The site on the anti-sigma F factor antagonist poses a mixed chemical problem. Its largely helical surface sets greasy isoleucines and leucines beside small serines and positively charged arginines and lysines, so a binder must cover nonpolar patches without stranding polar groups away from water. The binder here is a nanobody. All structures and outcomes below are computed predictions, plausible but unverified by measurement.

Target sequence: MVNYSLEHKNLYIEFMCSELDHHVANEIREEIDNLLSVNQVKNVVFNFENINFMDSSGIGVIIGRYKKISNEGGRVSVINISSRVKKIFDLSGLNKIIGIYDTYEEALSSL

Starting nanobody: QVQLQESGGGLVQPGGSLRLSCAASGTLADIFALGWYRQAPGKERELVASITSEDVTDYAESVEGRFTISRDNVKNTLYLQMNSLKPEDTAMYYCRDEDEGSWGQGTQVTVSS

Computed backbone of the complex, before any changes:
Amino acid sequence: MVNYSLEHKNLYIEFMCSELDHHVANEIREEIDNLLSVNQVKNVVFNFENINFMDSSGIGVIIGRYKKISNEGGRVSVINISSRVKKIFDLSGLNKIIGIYDTYEEALSSL
Amino acid sequence: QVQLQESGGGLVQPGGSLRLSCAASGTLADIFALGWYRQAPGKERELVASITSEDVTDYAESVEGRFTISRDNVKNTLYLQMNSLKPEDTAMYYCRDEDEGSWGQGTQVTVSS
């Protein structure tokens, strides 16, 4: 359900689904949590380019990983978010704690 | 670490009302996204209602206008007020911590005459 790469403790995750919702959230949560358990990860960047909708389960996937990473002093960022999904993000309050950027490089430079 | 326990289910006649409660063992205010789900016999578990820490709510089309999700961070409890109940609402109801993906044990709601 996700493609990933890891470089210098920065985990890049691309969602391969079009909707980040309760139908896929359990599988995605397990995939990401496994990656976090078997690797040394400081920061996570989520690529939302394929995502055109998100429900509360999708929000939970993001915030639950934010809590894990933030608890160890790392950061979580989002790139390539559509205007439609950004509206969901902002209304849910995620924009207050997760940075939104246009590119991976911008997300990394926001240290 | 937050444990969830549902209550308030039971047998009710069509047109009746029930209020489900989901008690949290930790601090409910620390959970960003919460949901109520239901599973009828032979069906997949489906999202019924959701609420965020900013009190943004969403409902399945089948329950909109009849069900209300709410949270009380002082009492550490998530609620689902269910009005105008129909036989189709018969299911096991679960609350969920969407941040961690954890479930409560479920409470049965049965709507029949």

Numbering runs sequentially along each chain, not by an antibody scheme. Each variant carries substitutions in the binder and is compared with the template, the best design so far.

## Variant 1

If D30->Q + G101->K went into the binder, would the complex be more or less stable? Far less stable, by prediction. In the template, the backbone of D30 in CDR1 hydrogen-bonds to target K67, and G101 in CDR3 grazes target R29. The variant has no reliable placement. Repulsion between the new lysine and that arginine is plausible, but neither substitution is tested alone.

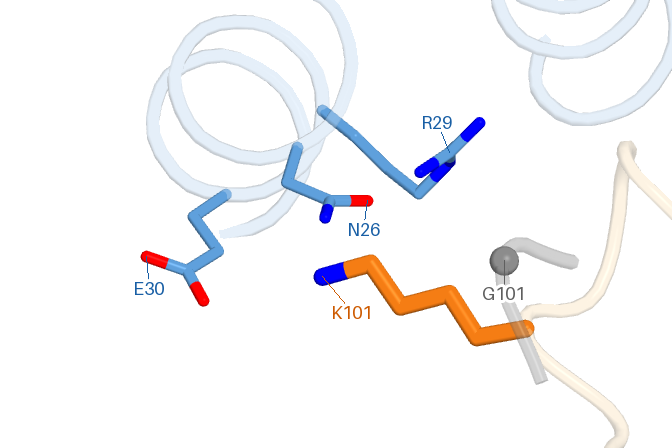
G101->K near target N26, R29 and E30, with the old side chain gray, the new one orange and target residues blue. Dashes in these pictures mark polar contacts in a single prediction; the discussion ignores those that don't recur across predictions.

## Variant 2

True or false: E100->D would boost affinity for the target. False; predicted affinity stays about level. Both acids only brush target R29 and R65, so shortening this CDR3 side chain probably costs little.

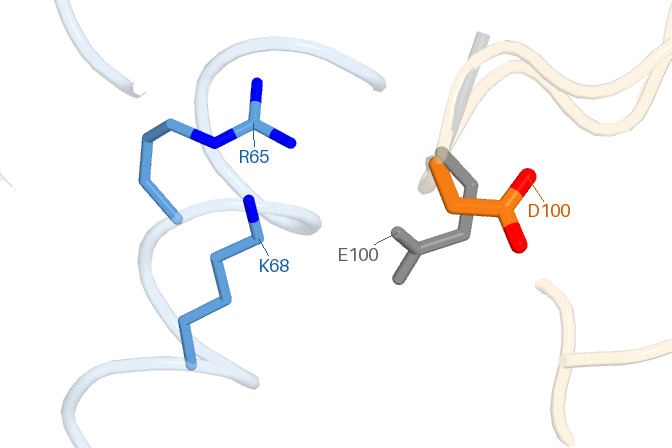
E100->D beside target R65 and K68.

## Variant 3

The budget covers only variants that improve binding. Does E54->W + D99->L qualify? It doesn't; predicted binding falls sharply. In the template, E54 in CDR2 touches target S92 and forms a salt bridge with target K96. D99 in CDR3 rests against target I63, makes a backbone hydrogen bond to target R65 and pairs with target K67. The variant cannot be placed with confidence, perhaps because it removes both salt bridges at once.

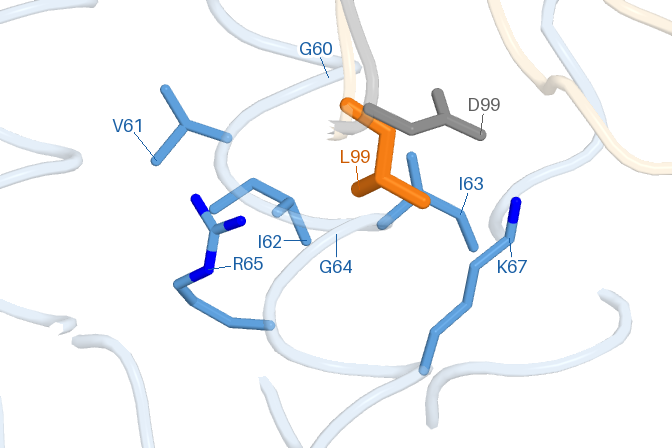
D99->L, laid onto the template's pose, among target residues G60 through R65 and K67.

## Variant 4

Would E100->Q make the complex more or less stable? It is predicted to be about equally stable. Glutamine keeps the faint contact with target R29 and loses the one with target R65, suggesting that this peripheral charge matters little.

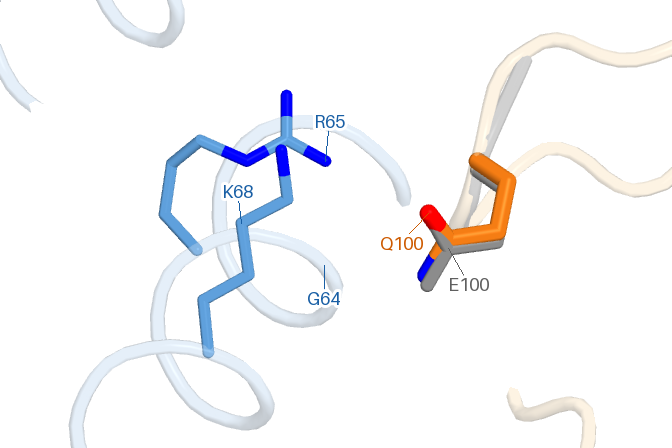
E100->Q near target G64, R65 and K68.

## Variant 5

True or false: E98->N + G101->D would raise affinity. False; predicted affinity drops steeply. The template's E98, in CDR3, lies against target S56 and S57, hydrogen-bonds to the latter and makes a backbone hydrogen bond to target R29. No dependable pose emerges for the variant. Asparagine may be too short to reach the serines, or losing glycine may strain the loop.

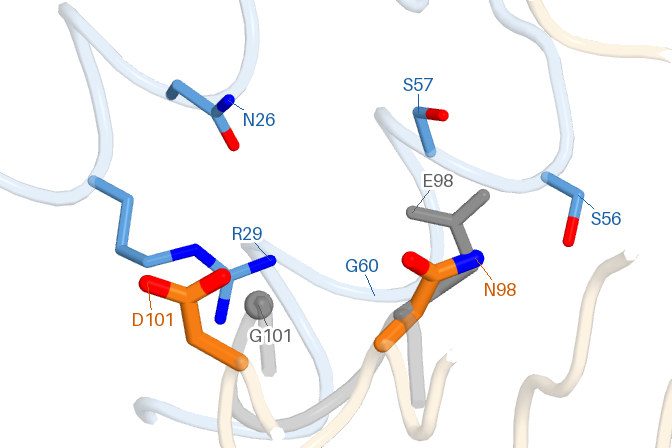
E98->N + G101->D with target N26, R29, S56, S57 and G60.

## Variant 6

If only improved binders make the cut, does F32->D? It doesn't; computed binding is far weaker. F32 in CDR1 nestles among target I59, I63, S92, G93 and L94. With aspartate there is no convincing pose, probably because a charge is costly to bury in this mostly nonpolar patch.

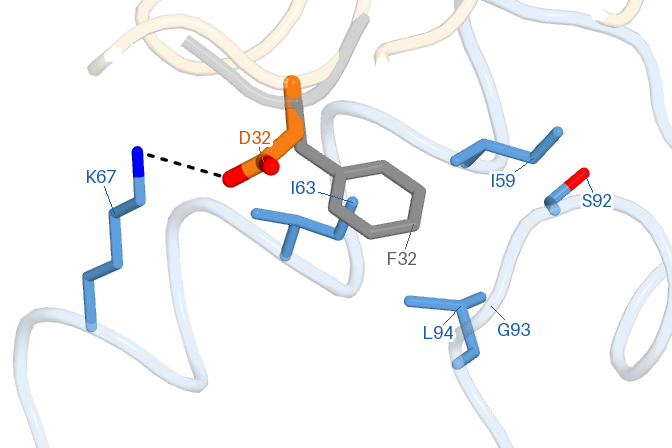
F32->D among target I59, I63, K67, S92, G93 and L94.

## Variant 7

With E54->I in the binder, would the complex be more or less stable? Less stable, as modelled. Isoleucine keeps the contact with target S92 and adds target L91, but gives up the salt bridge to target K96. The extra packing apparently fails to make up for removing the glutamate.

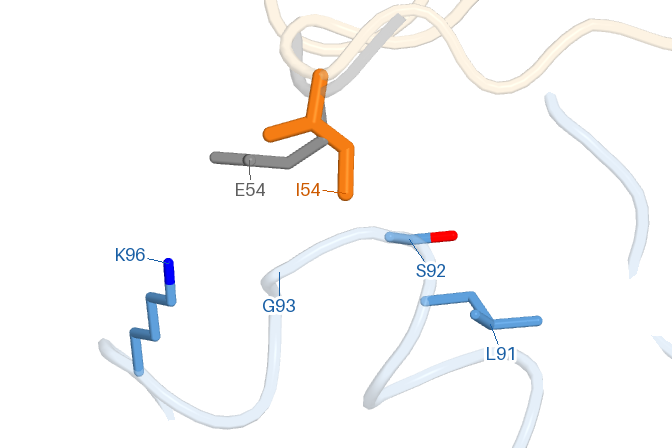
E54->I beside target L91, S92, G93 and K96.

## Variant 8

True or false: D30->S + E98->Y would strengthen binding. False; expected affinity falls a long way. The variant lacks a trustworthy pose, so the fate of the bonds to target K67, R29 and S57 is unknown. Tyrosine may fit poorly where glutamate meets the target's serines, though the two substitutions are not separated.

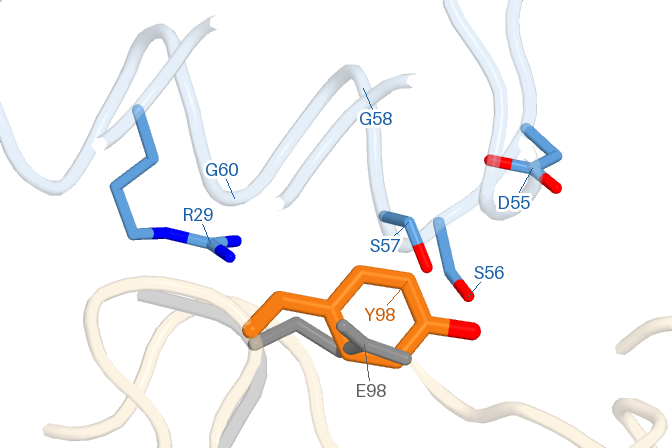
E98->Y, laid onto the template's pose, near target R29, D55, S56, S57, G58 and G60.

## Variant 9

Does D30->Q + T52->V earn a place in a budget reserved for better binders? It does; predicted binding goes up. Q30 keeps the backbone bond to target K67. In CDR2, T52 only skims target I59 and S92, whereas valine settles against both and against target S56. Binder D58 gains contact with target D55 and hydrogen bonds to target S56. Meanwhile, binder F32 loses target G93, and binder E54 loses its salt bridge.

Trading a hydroxyl for a methyl plausibly suits the neighboring target isoleucine, but credit belongs to the pair, and both enter the template. The tolerance of Q30 also casts suspicion on G101->K in variant 1.

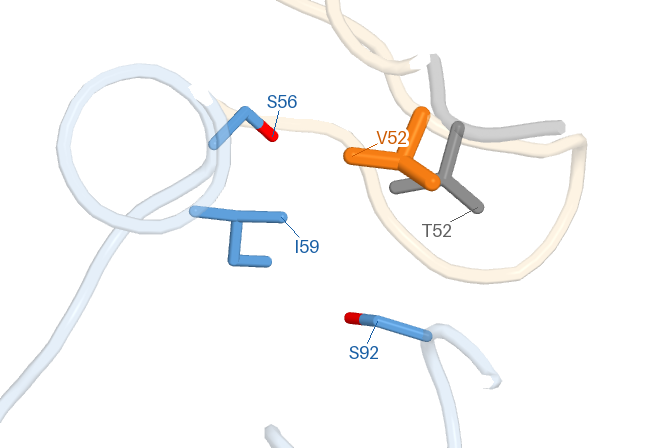
T52->V against target S56, I59 and S92.

## Variant 10

Would V52->I + E98->Y leave the complex more or less stable? Much less stable, according to the prediction. In this template, V52 meets target S56, I59 and S92, while E98 hydrogen-bonds to target S57 and forms a salt bridge with target R29. The variant has no reliable placement. Tyrosine, shared with variant 8, is the likelier cause.

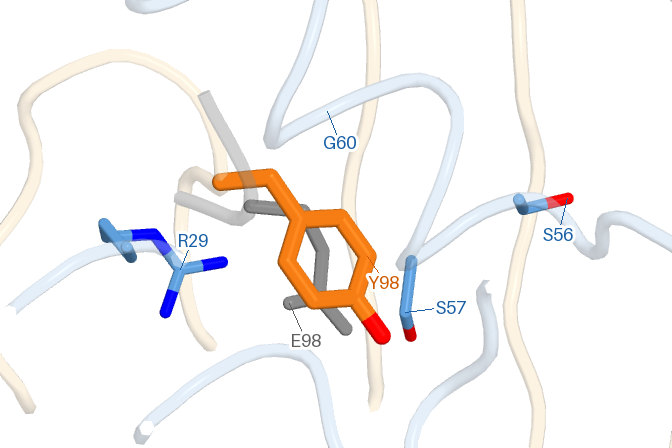
E98->Y, laid onto the template's pose, with target R29, S56, S57 and G60.

## Variant 11

True or false: S53->G would boost affinity. True; predicted affinity goes up, and G53 joins the template. Neither residue at this CDR2 position touches the target consistently. Binder E98 regains contact with target S56, while binder D58 loses its contacts with target D55 and S56. These shifts do not explain the gain, though glycine might relax the loop.

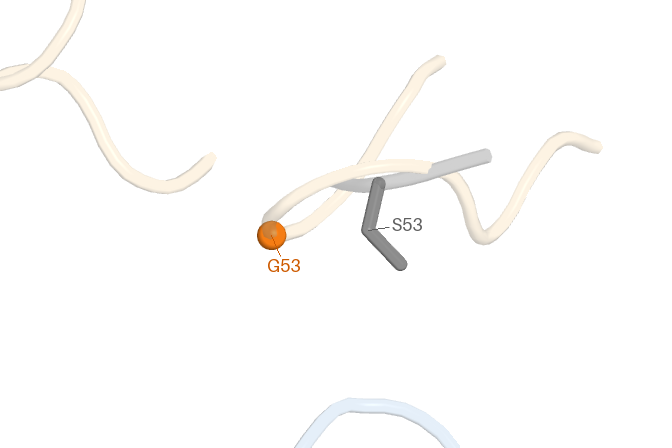
S53->G, with the old binder laid onto the new pose and no target residue close enough to draw.

## Variant 12

Only gains in binding are worth paying for. Does E98->L qualify? It doesn't; modelled binding drops heavily. Leucine retains the backbone bond to target R29 and contact with target S56, but loses both packing and hydrogen bonding with target S57. A new bond from binder S50 to target S56 does not compensate. The spot seems to need a polar tip.

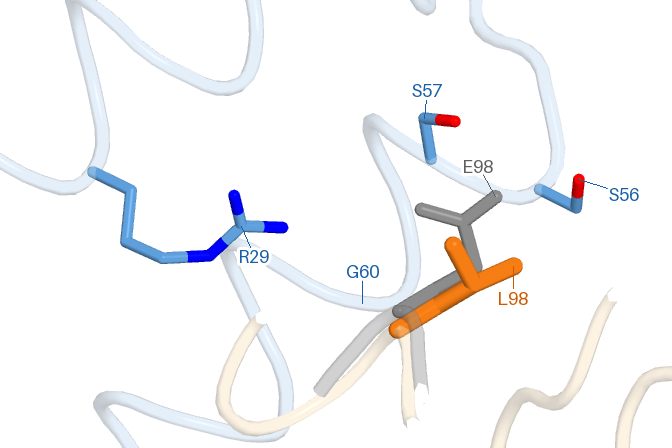
E98->L near target R29, S56, S57 and G60.

## Variant 13

If V52->I went in alone, would the complex be more or less stable? About equally stable, by prediction, so valine stays. Both side chains meet target S56, I59 and S92. Binder A33, L47 and V56 gain contacts with target S56, D55 and S92, respectively, while binder Y37 loses its hydrogen bond to target S57. The extra carbon appears tolerated, which further implicates tyrosine in variant 10.

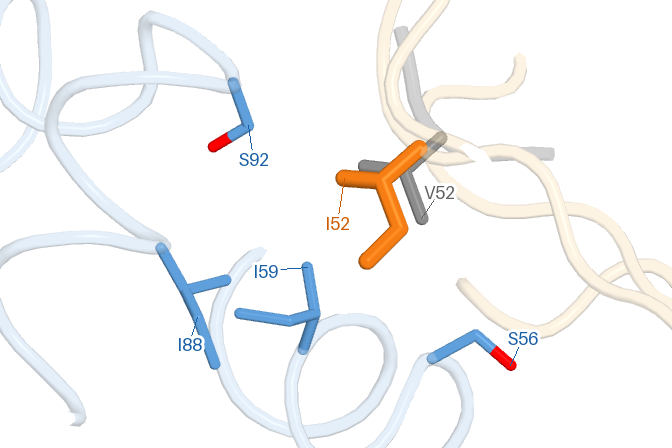
V52->I beside target S56, I59, I88 and S92.

## Variant 14

True or false: R96->Q would increase affinity. True; computed affinity rises, and Q96 enters the template. R96 in CDR3 hydrogen-bonds to target N26 but sits close to the like charge of target R29. Glutamine keeps the bond and presumably relieves the repulsion. Binder E98 now hydrogen-bonds to target S56 and the backbone of target S57, while the earlier bonds to S57 from binder E98 and Y37 disappear.

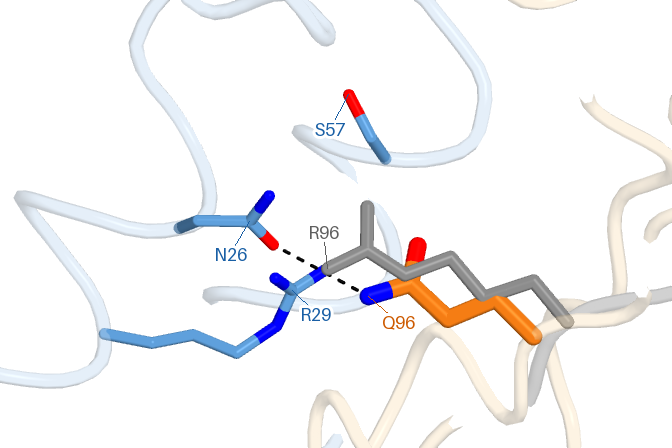
R96->Q with target N26, R29 and S57.

## Variant 15

On a budget limited to improvements, does F32->L + E98->A qualify? It doesn't; predicted binding is much weaker. F32 spans target I59, I63 and I97, whereas leucine reaches only I63. A98 keeps the backbone bond to target R29 but loses both target serines. Binder Y37 recovers its bond to target S57. Either truncation, or both, could account for the decline.

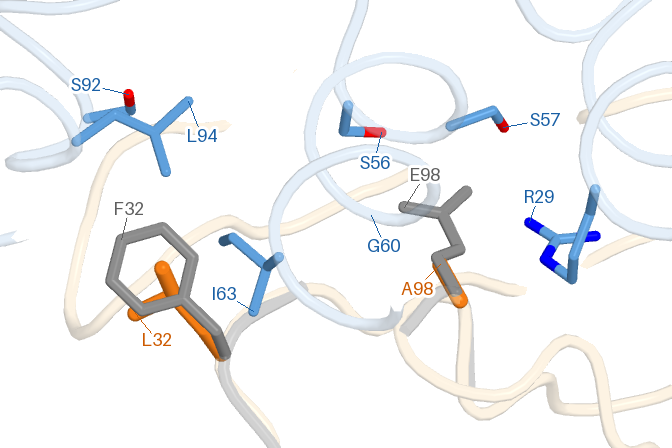
F32->L + E98->A with target R29, S56, S57, G60, I63, S92 and L94.

## Variant 16

Would the complex be more or less stable with E98->F? Far less stable, as modelled. Phenylalanine still lies against target S56 and S57 and keeps the backbone bond to target R29, but the hydrogen bonds to the serines vanish. Binder F32 loses target I97, and binder Y37 loses target H22. New contacts from binder S50 to target S56 and binder D99 to target K67 bring no rescue. Packing apparently cannot replace glutamate's polar bonds.

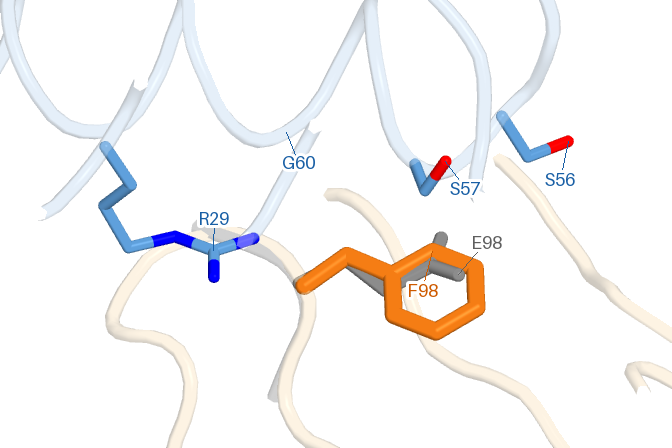
E98->F near target R29, S56, S57 and G60.

## Variant 17

True or false: S50->I would improve affinity. False; predicted affinity falls sharply. S50 in CDR2 makes only glancing contact with target S56, and the variant yields no credible pose. A branched nonpolar side chain may crowd this spot, but the contacts do not establish a cause.

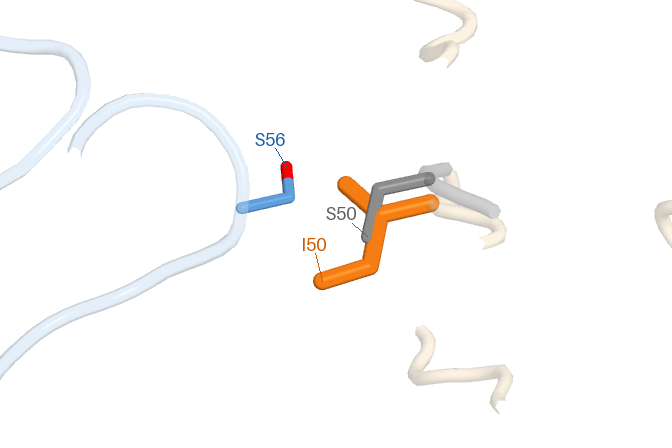
S50->I beside target S56.

## What this target wants

The best design carries D30->Q + T52->V + S53->G + R96->Q. It is predicted to bind far better than the starting nanobody, with a confidently modelled interface.

Final sequence: QVQLQESGGGLVQPGGSLRLSCAASGTLAQIFALGWYRQAPGKERELVASIVGEDVTDYAESVEGRFTISRDNVKNTLYLQMNSLKPEDTAMYYCQDEDEGSWGQGTQVTVSS

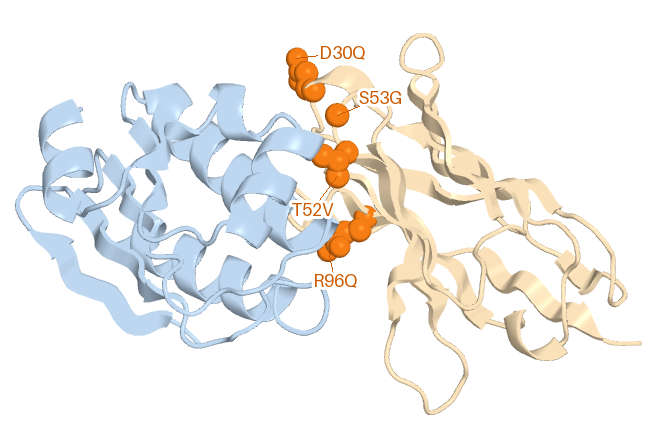
The final complex, with the target pale blue, the binder pale orange and side chains that differ from the start as orange spheres.

The predictions favor a large nonpolar side chain at binder position 32, where phenylalanine covers target I59, I63 and I97, and valine or isoleucine at 52, against target S56, I59 and S92. They favor glutamate at 98 for hydrogen bonds with target S56 and S57, and neutral glutamine at 96 to engage target N26 beside the target's positive R29.

In support, binder D99 pairs with target K67, binder Q30 bonds to the same lysine through the backbone, and framework Y37 and L47 rest against target H22. Glycine is preferred to serine at binder position 53, while 100 accepts aspartate or glutamine without gain.

The predictions argue against an acid at binder position 32, nonpolar replacements at 98, isoleucine at 50 or 54, and positive charge close to target R29.